Design review of a minibinder against Sarumanvirus GTP pyrophosphokinase

The starting design is a 69-residue minibinder that lays two helices across a mostly helical face of the GTP pyrophosphokinase from Sarumanvirus. All structures and binding effects described here are computed, not measured.

Target sequence: MKIILDAIAFANEKHAGQVRRGSGDPYITHTLAVSYIVAAYKKSKKLPELLVAAILHDILEDTDTTFEELVARFGPLVASLVLELTNDEVQIKVLGKLAYQQNKVRGLSSYGLVLKLADRLHNVSDQPTLKMISDTEDLMATLVRQRKLSKTHKALVAAILKECQAQKDRICGVTHSVMTQHLTQR

Starting binder sequence: QETPAEAWARFKRMLSIVLHNFELALQLFELLFKLVMSDNDPDDAISPEERARIERRIEEVLEIGRAQQ

Structure prediction before any mutation:
Amino acid sequence: MKIILDAIAFANEKHAGQVRRGSGDPYITHTLAVSYIVAAYKKSKKLPELLVAAILHDILEDTDTTFEELVARFGPLVASLVLELTNDEVQIKVLGKLAYQQNKVRGLSSYGLVLKLADRLHNVSDQPTLKMISDTEDLMATLVRQRKLSKTHKALVAAILKECQAQKDRICGVTHSVMTQHLTQR
Amino acid sequence: QETPAEAWARFKRMLSIVLHNFELALQLFELLFKLVMSDNDPDDAISPEERARIERRIEEVLEIGRAQQ
């Protein structure tokens, strides 16, 4: 429990002033949501380390925190998982974001994939664009087709796809219903 | 028992009540994570009495959040 509370305090300090693009909420709320998704889907003797890695998953990408600092404060498993989840911006420029993410999910560790899927579930649940939804569906199709998945991975993929469908219905379903009503009234 | 998807949905509802106040959100997370850790590993199990206290504290935090909205 202490390592988790220490991680929350550290992330809150390091992400201070950062906000979510869509909602404008403090960025720390995203990392806490991702950690709770992990808690809901995963049982493990390493659950404390997984929750800490979820809380810190963007800390190398978005702050001045170093890999060596993570090892010293939270241990090598946490630091390794955060590093796995840190994007390579040079490769994103070369491949494009979707292709880059497709390559990444094929090669992540089993724990790294749990964290990546939890992150995706929160992102697709939090004011997604239609492009994010479509890219997410393509990413899930790649994952299911090209790698063996654990029970936890499969449950998270299913939750992501269900959320994608719900969000499409929310964004597009009202417009479709209005169009159908106009046509049938004639 | 509650499925993972149901747990996540319940958490989203609780978060929406306290999100306007980071200190309240942090209190909610600490209480929820005590329950999560208790359920994850028998070595971290808490008594039914302690669990009931934590659950009451969760409801108090949620009530404060609602009153502030």

On the binder's first helix, P4 rests against target A40 and Y41, W8 lies among target A33, I37 and H122, and F11 meets target A33 and Y36. In the following loop, binder L19 touches target D25 and T29. The second helix sets F22, L26, F29, E30 and F33 along a surface formed by target M1, I4, L5, I8, N12, L32 and Y36. Beyond them, binder V36 and M37 reach target A39 and P48, binder N40 hydrogen-bonds to the backbone of target S44, and binder D41 forms a salt bridge with target K45. Each round is compared with the parent, the best design up to that point, and every change is in the binder.

In round 1, F33→L seems to enhance predicted affinity greatly. On the second helix, the phenylalanine touches target M1, I4 and Y36. Leucine keeps M1 and I4, while binder F29 and V36 take up contact with target Y36. The smaller side chain probably lets its neighbors settle more closely against the target. L33 is carried forward.

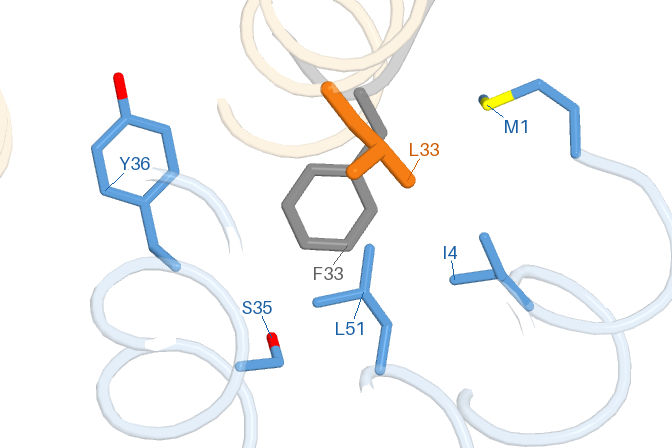
F33→L, with the old side chain in gray, the new one in orange, and target M1, I4, S35, Y36 and L51 in blue. In every panel, a dashed line is a polar contact in that particular model; a bond that most other predictions lack is treated as absent in the text.

With F22→Y in round 2, the binder is predicted to grip the target about as well as before. Either ring at this second-helix position lies against target N12 and I28, and the added hydroxyl finds no hydrogen-bond partner on the target. Binder V36 slips off target Y36 at no evident cost. The parent stays.

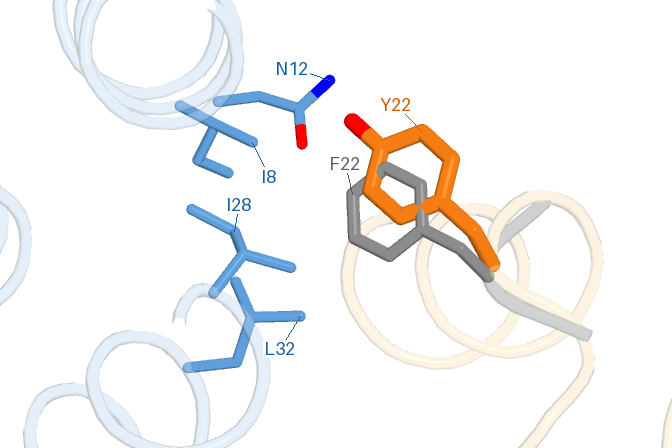
F22→Y beside target I8, N12, I28 and L32.

Upon P4→Y/F29→M in round 3, the complex is expected to form less readily. Tyrosine leaves the proline's seat at target A40 and Y41 for target I37, L121, S125 and E163, and the binder shifts, lifting its L19 off the target. Methionine keeps target I8 and L32 but lacks the ring's contact with Y36. Either change could be responsible, and neither is kept.

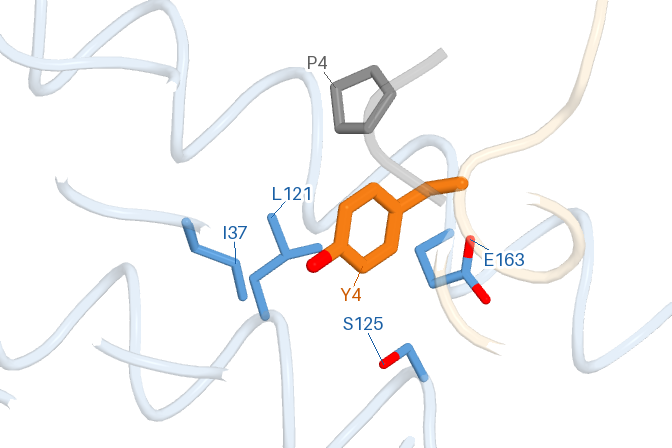
P4→Y near target I37, L121, S125 and E163, with the old binder laid onto the new pose.

In round 4, the binder carrying P4→L shows a large loss of predicted affinity in comparison to the parent. Leucine holds target Y41 but not A40, and the binder moves, separating its F22 from target I28 and its F29 from target Y36. Proline's compact, rigid ring may seat the start of the first helix in a way that a projecting side chain cannot.

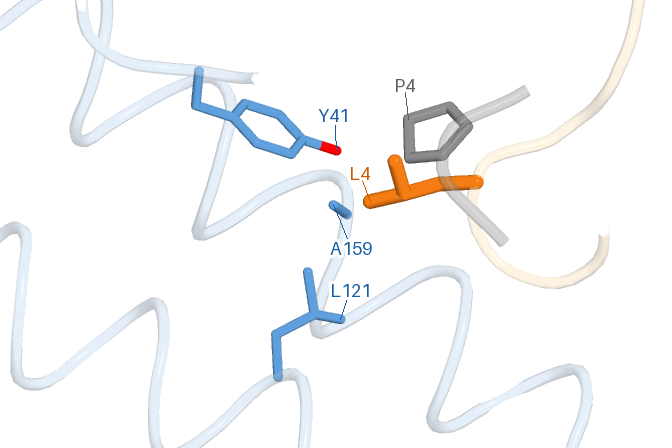
P4→L near target Y41, L121 and A159, with the old binder superimposed on the new pose.

D39→E, in round 5, seems to leave modelled affinity intact. Late in the second helix, the aspartate only grazes target K43, and the longer glutamate does the same. The extra reach yields no steady salt bridge, and the parent keeps D39.

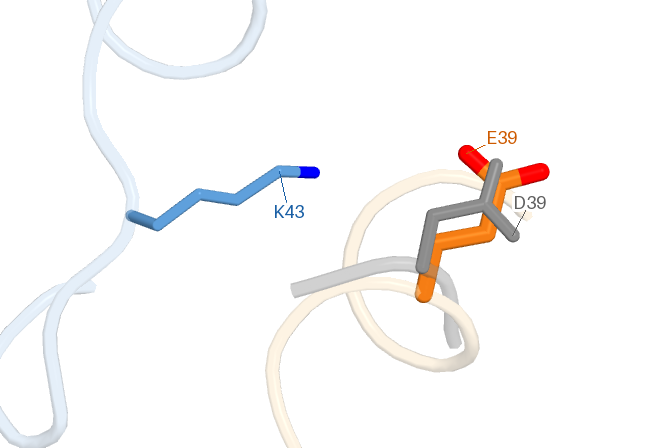
D39→E beside target K43.

With P4→M/L33→W in round 6, the binder is predicted to grip the target far worse. Methionine trades target A40 and Y41 for L121, while tryptophan adds target A39 and L51 to the leucine's M1 and I4. The pose shifts, and binder F22 and E30 lose target I28 and L5. Both replacing the proline and restoring bulk at position 33 are plausible causes, but this round cannot separate them.

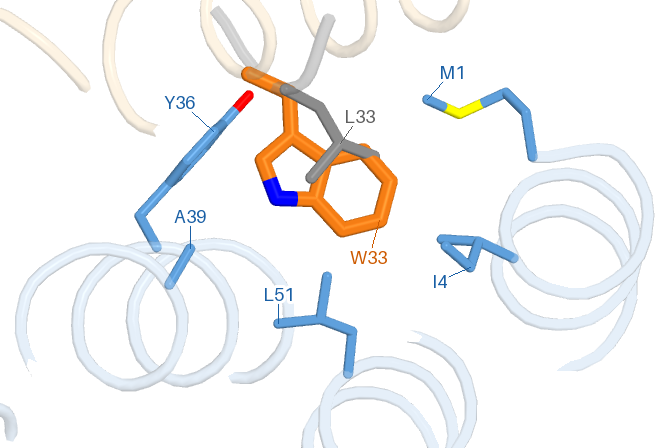
L33→W among target M1, I4, Y36, A39 and L51.

Upon K12→R in round 7, the complex is expected to form about as readily. The lysine, on the first helix, only brushes target S125 and E163, whereas arginine makes a salt bridge with E163. Such a pair may gain little over leaving both charges in water. The parent retains K12.

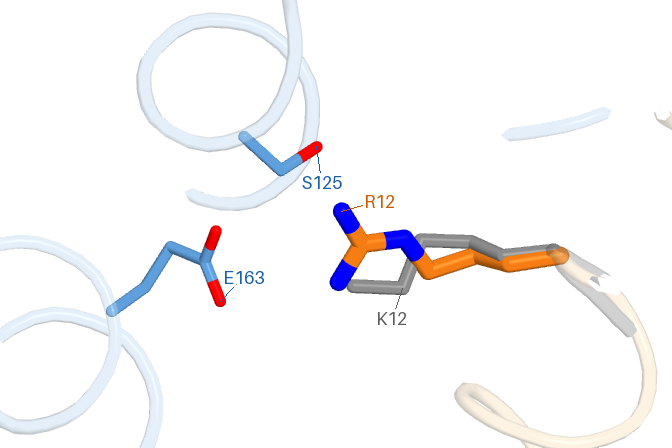
K12→R with target S125 and E163.

In round 8, the binder carrying P4→V/V36→M shows a large loss of computed affinity relative to the parent. Valine at position 4 keeps only target Y41, while methionine on the second helix adds target A40 to the existing Y36 and A39. Binder W8 also loses target I37. The result resembles that of P4→L, so the methionine need not be at fault.

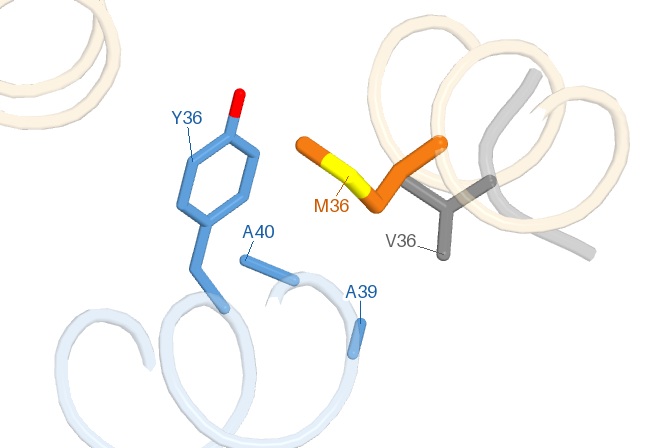
V36→M against target Y36, A39 and A40.

W8→L/F22→Y, in round 9, seems to diminish predicted affinity. Leucine retains target I37 but gives up A33 and H122. Tyrosine exchanges target I28 for I8, keeps N12 and hydrogen-bonds to the backbone of target A9. Farther along, binder M37 and N40 lose target P48 and S44. Since F22→Y alone is neutral, suspicion falls on the leucine or on the combination.

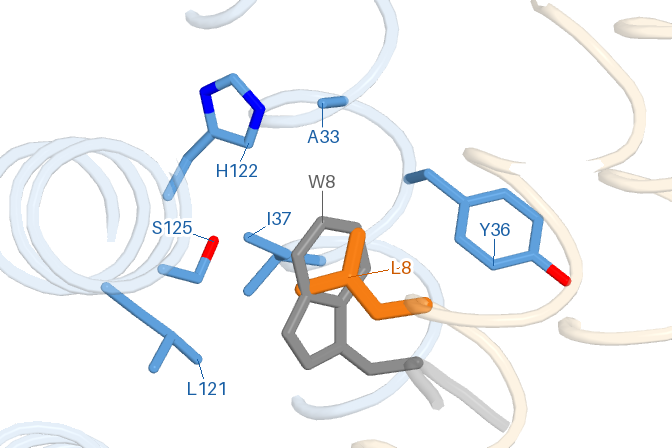
W8→L among target A33, Y36, I37, L121, H122 and S125.

With P4→K in round 10, the modelled binder grips the target worse. Lysine still touches target A40 and Y41, but the second helix rearranges its contacts: binder L32 leaves target Y36, binder M37 leaves target P48, and binder N40 switches from the backbone of target S44 to that of A39 and A40. Reaching the same partners is apparently not enough, which points to proline's shape or rigidity.

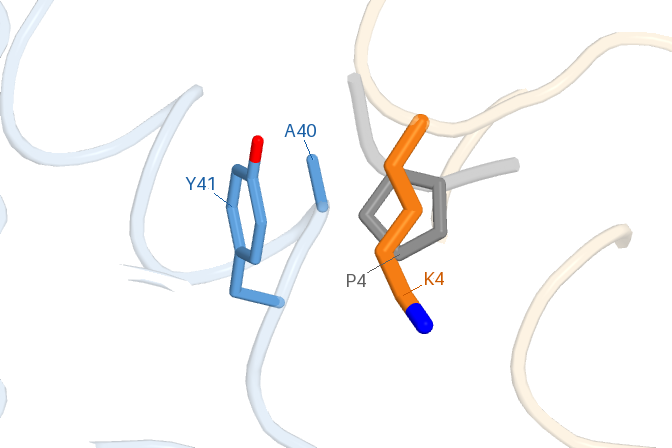
P4→K against target A40 and Y41.

Upon W8→I in round 11, the complex is predicted to form about as readily. Isoleucine loses target A33 and H122, keeps I37 and picks up L121. Binder F11 and L15 gain target L32 and T29, and binder K12 pairs with target D126, perhaps offsetting losses elsewhere. A large aromatic therefore appears dispensable here, although the parent keeps W8.

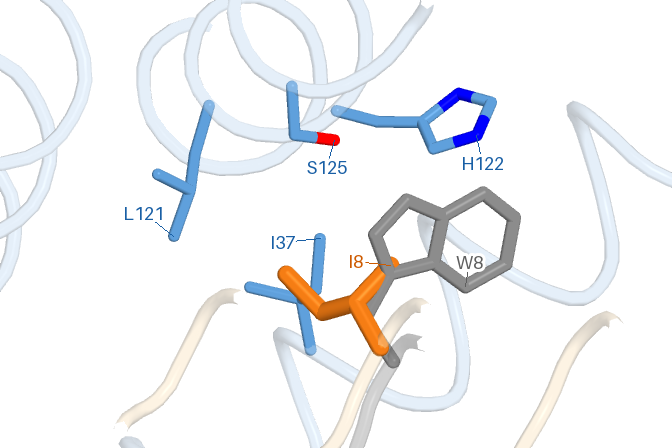
W8→I near target I37, L121, H122 and S125, with the old binder laid onto the new pose.

In round 12, the binder carrying L19→A/D44→Y shows a gain in predicted affinity over the parent. Both positions lie in loops. Alanine keeps target D25 and drops T29, and tyrosine skims target P48 where the aspartate has no steady partner. Elsewhere, binder W8, F22 and F29 gain target L121, I8 and S35, while binder M37 and N40 lose contacts around target S44 to P48. The benefit may come from this reseating, but neither change can be credited alone. Both are carried forward.

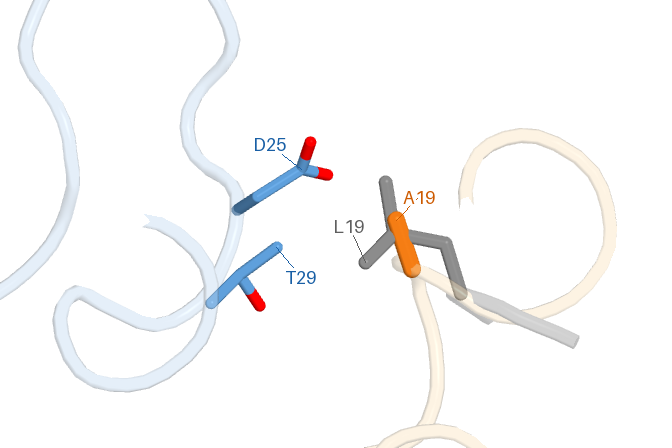
L19→A beside target D25 and T29.

F29→L, in round 13, seems to diminish computed affinity sharply. From the middle of the second helix, the phenylalanine spans target I8, L32, S35 and Y36, whereas leucine reaches only target L32. Nearby, binder L33 and V36 lose target M1 and A40. The broad ring probably bridges two target helices across a space that leucine cannot fill.

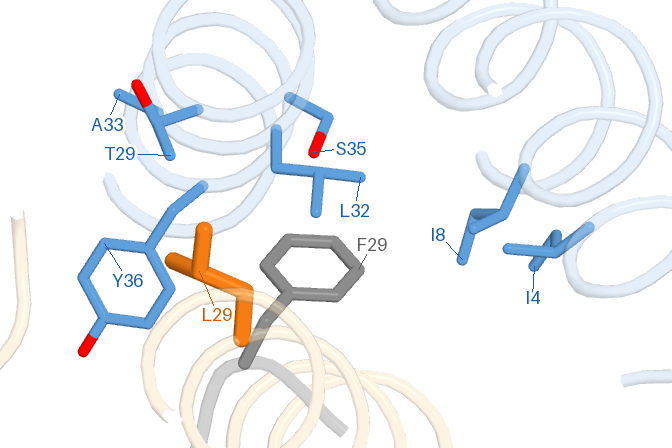
F29→L among target I4, I8, T29, L32, A33, S35 and Y36.

With F11→Y in round 14, the binder is expected to hold the target about the same. Tyrosine lies against target A33 and Y36 just as phenylalanine does, so the hydroxyl seems tolerated. Binder F29 loses target S35 and Y36, and the contacts do not explain why that costs so little. The parent keeps F11.

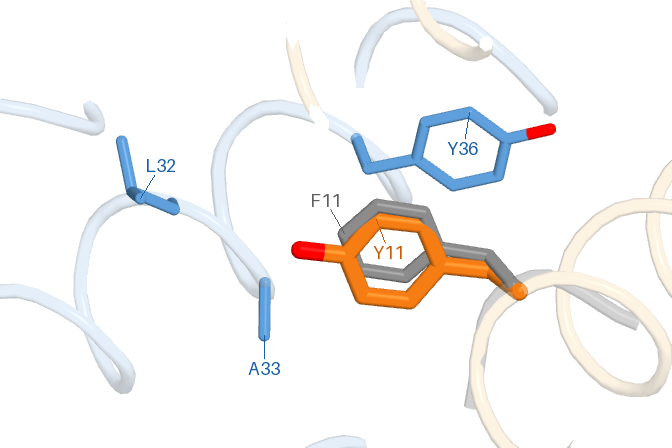
F11→Y against target L32, A33 and Y36.

Upon L26→V in round 15, the complex is predicted to form more readily. Both side chains touch target I8 from the second helix. With valine, binder F29 also reaches target I4, binder F11 reaches target L32, and binder K12 swaps a salt bridge with target E163 for a hydrogen bond to the backbone of S125. The shorter side chain may let the neighboring rings sit closer. V26 is carried forward.

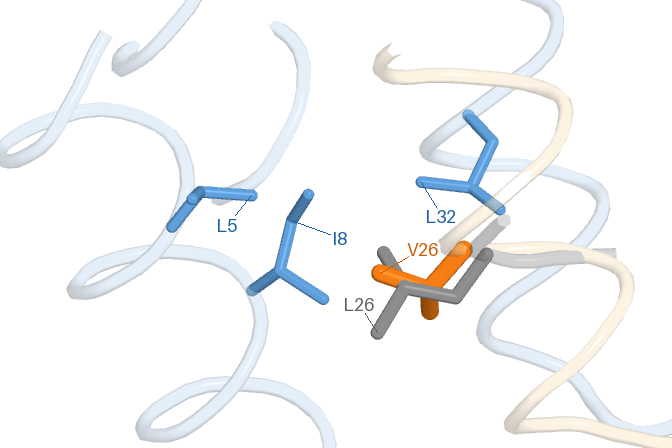
L26→V beside target L5, I8 and L32.

In round 16, the binder carrying P4→Y shows a large loss of modelled affinity compared with the parent. Tyrosine touches target Y41 and L121 in place of A40 and Y41, and binder F11, F22 and V26 lose target L32, I28 and I8. Here the tyrosine is tested alone, and it appears to disturb the fit well beyond its own site.

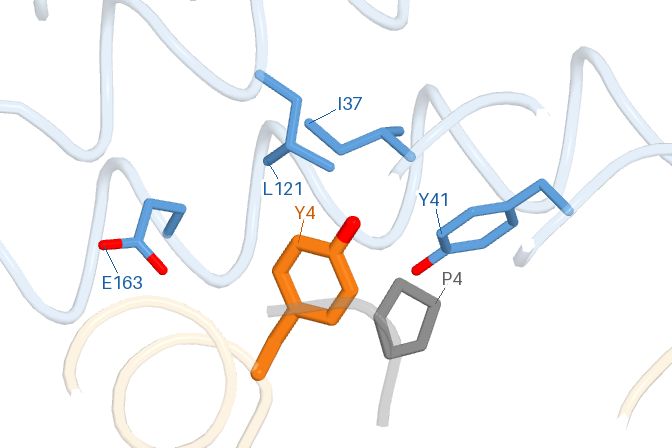
P4→Y near target I37, Y41, L121 and E163, with the old binder overlaid on the new pose.

N40→V, in round 17, seems to diminish predicted affinity. At the end of the second helix, the asparagine side chain hydrogen-bonds to the backbone of target A39. Valine preserves the bond from the binder's own backbone to target K43, but has no polar side chain to offer A39, which likely accounts for the loss.

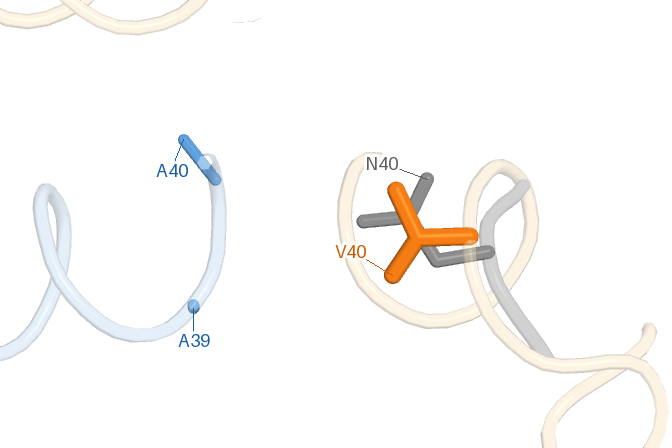
N40→V beside target A39 and A40.

With F22→Y in round 18, the binder is predicted to grip the target about as well as the parent. Both rings contact target I8, N12 and I28. As in round 2, the hydroxyl brings no apparent advantage, and F22 stays.

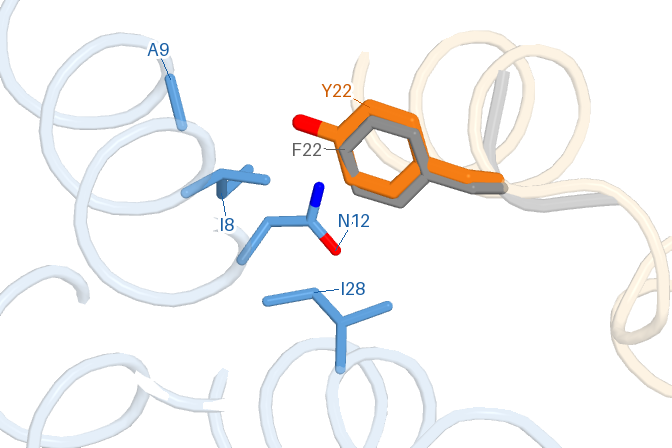
F22→Y among target I8, A9, N12 and I28.

The best design overall is the one from round 15, carrying L19→A/L26→V/F33→L/D44→Y. It is predicted to bind far better than the starting design, and its interface is modelled with confidence.

Final binder sequence: QETPAEAWARFKRMLSIVAHNFELAVQLFELLLKLVMSDNDPDYAISPEERARIERRIEEVLEIGRAQQ

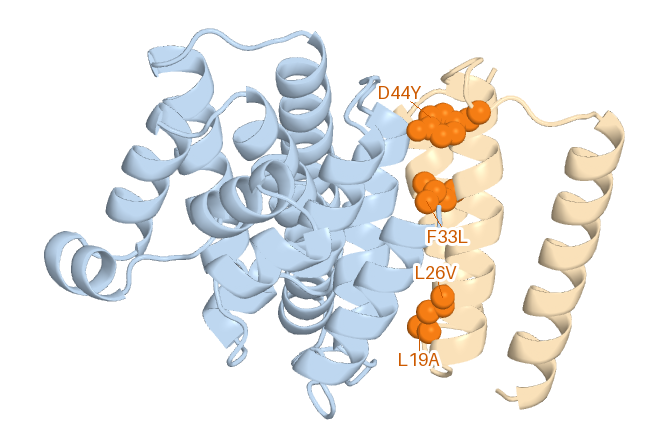
The final complex, with the target in pale blue, the binder in pale orange, and side chains that differ from the start as orange spheres.

The predictions favor a binder that covers the largely hydrophobic surface around target I4, I8, L32 and Y36 with side chains of well-matched size. The clearest requirements are proline at binder position 4, against target A40 and Y41, and phenylalanine at 29, at the center of that surface. Flanking this ring, smaller aliphatic residues do better: valine at 26 against target I8, and leucine at 33 against target M1, I4 and L51. At binder position 40, asparagine is preferred to valine, probably for its bond to the target backbone.

Binder positions 11 and 22 accept either phenylalanine or tyrosine, and position 8 accepts tryptophan or isoleucine, with leucine in doubt. Alanine at 19 and tyrosine at 44 are favored as a pair, while like-for-like charge changes at 12 and 39 offer no clear gain. The predictions argue against replacing P4, shrinking F29, putting a bulky aromatic at 33 or removing the polar side chain at 40. They also suggest judging a change by how the whole binder sits, since a residue can touch more of the target in a design that fares worse.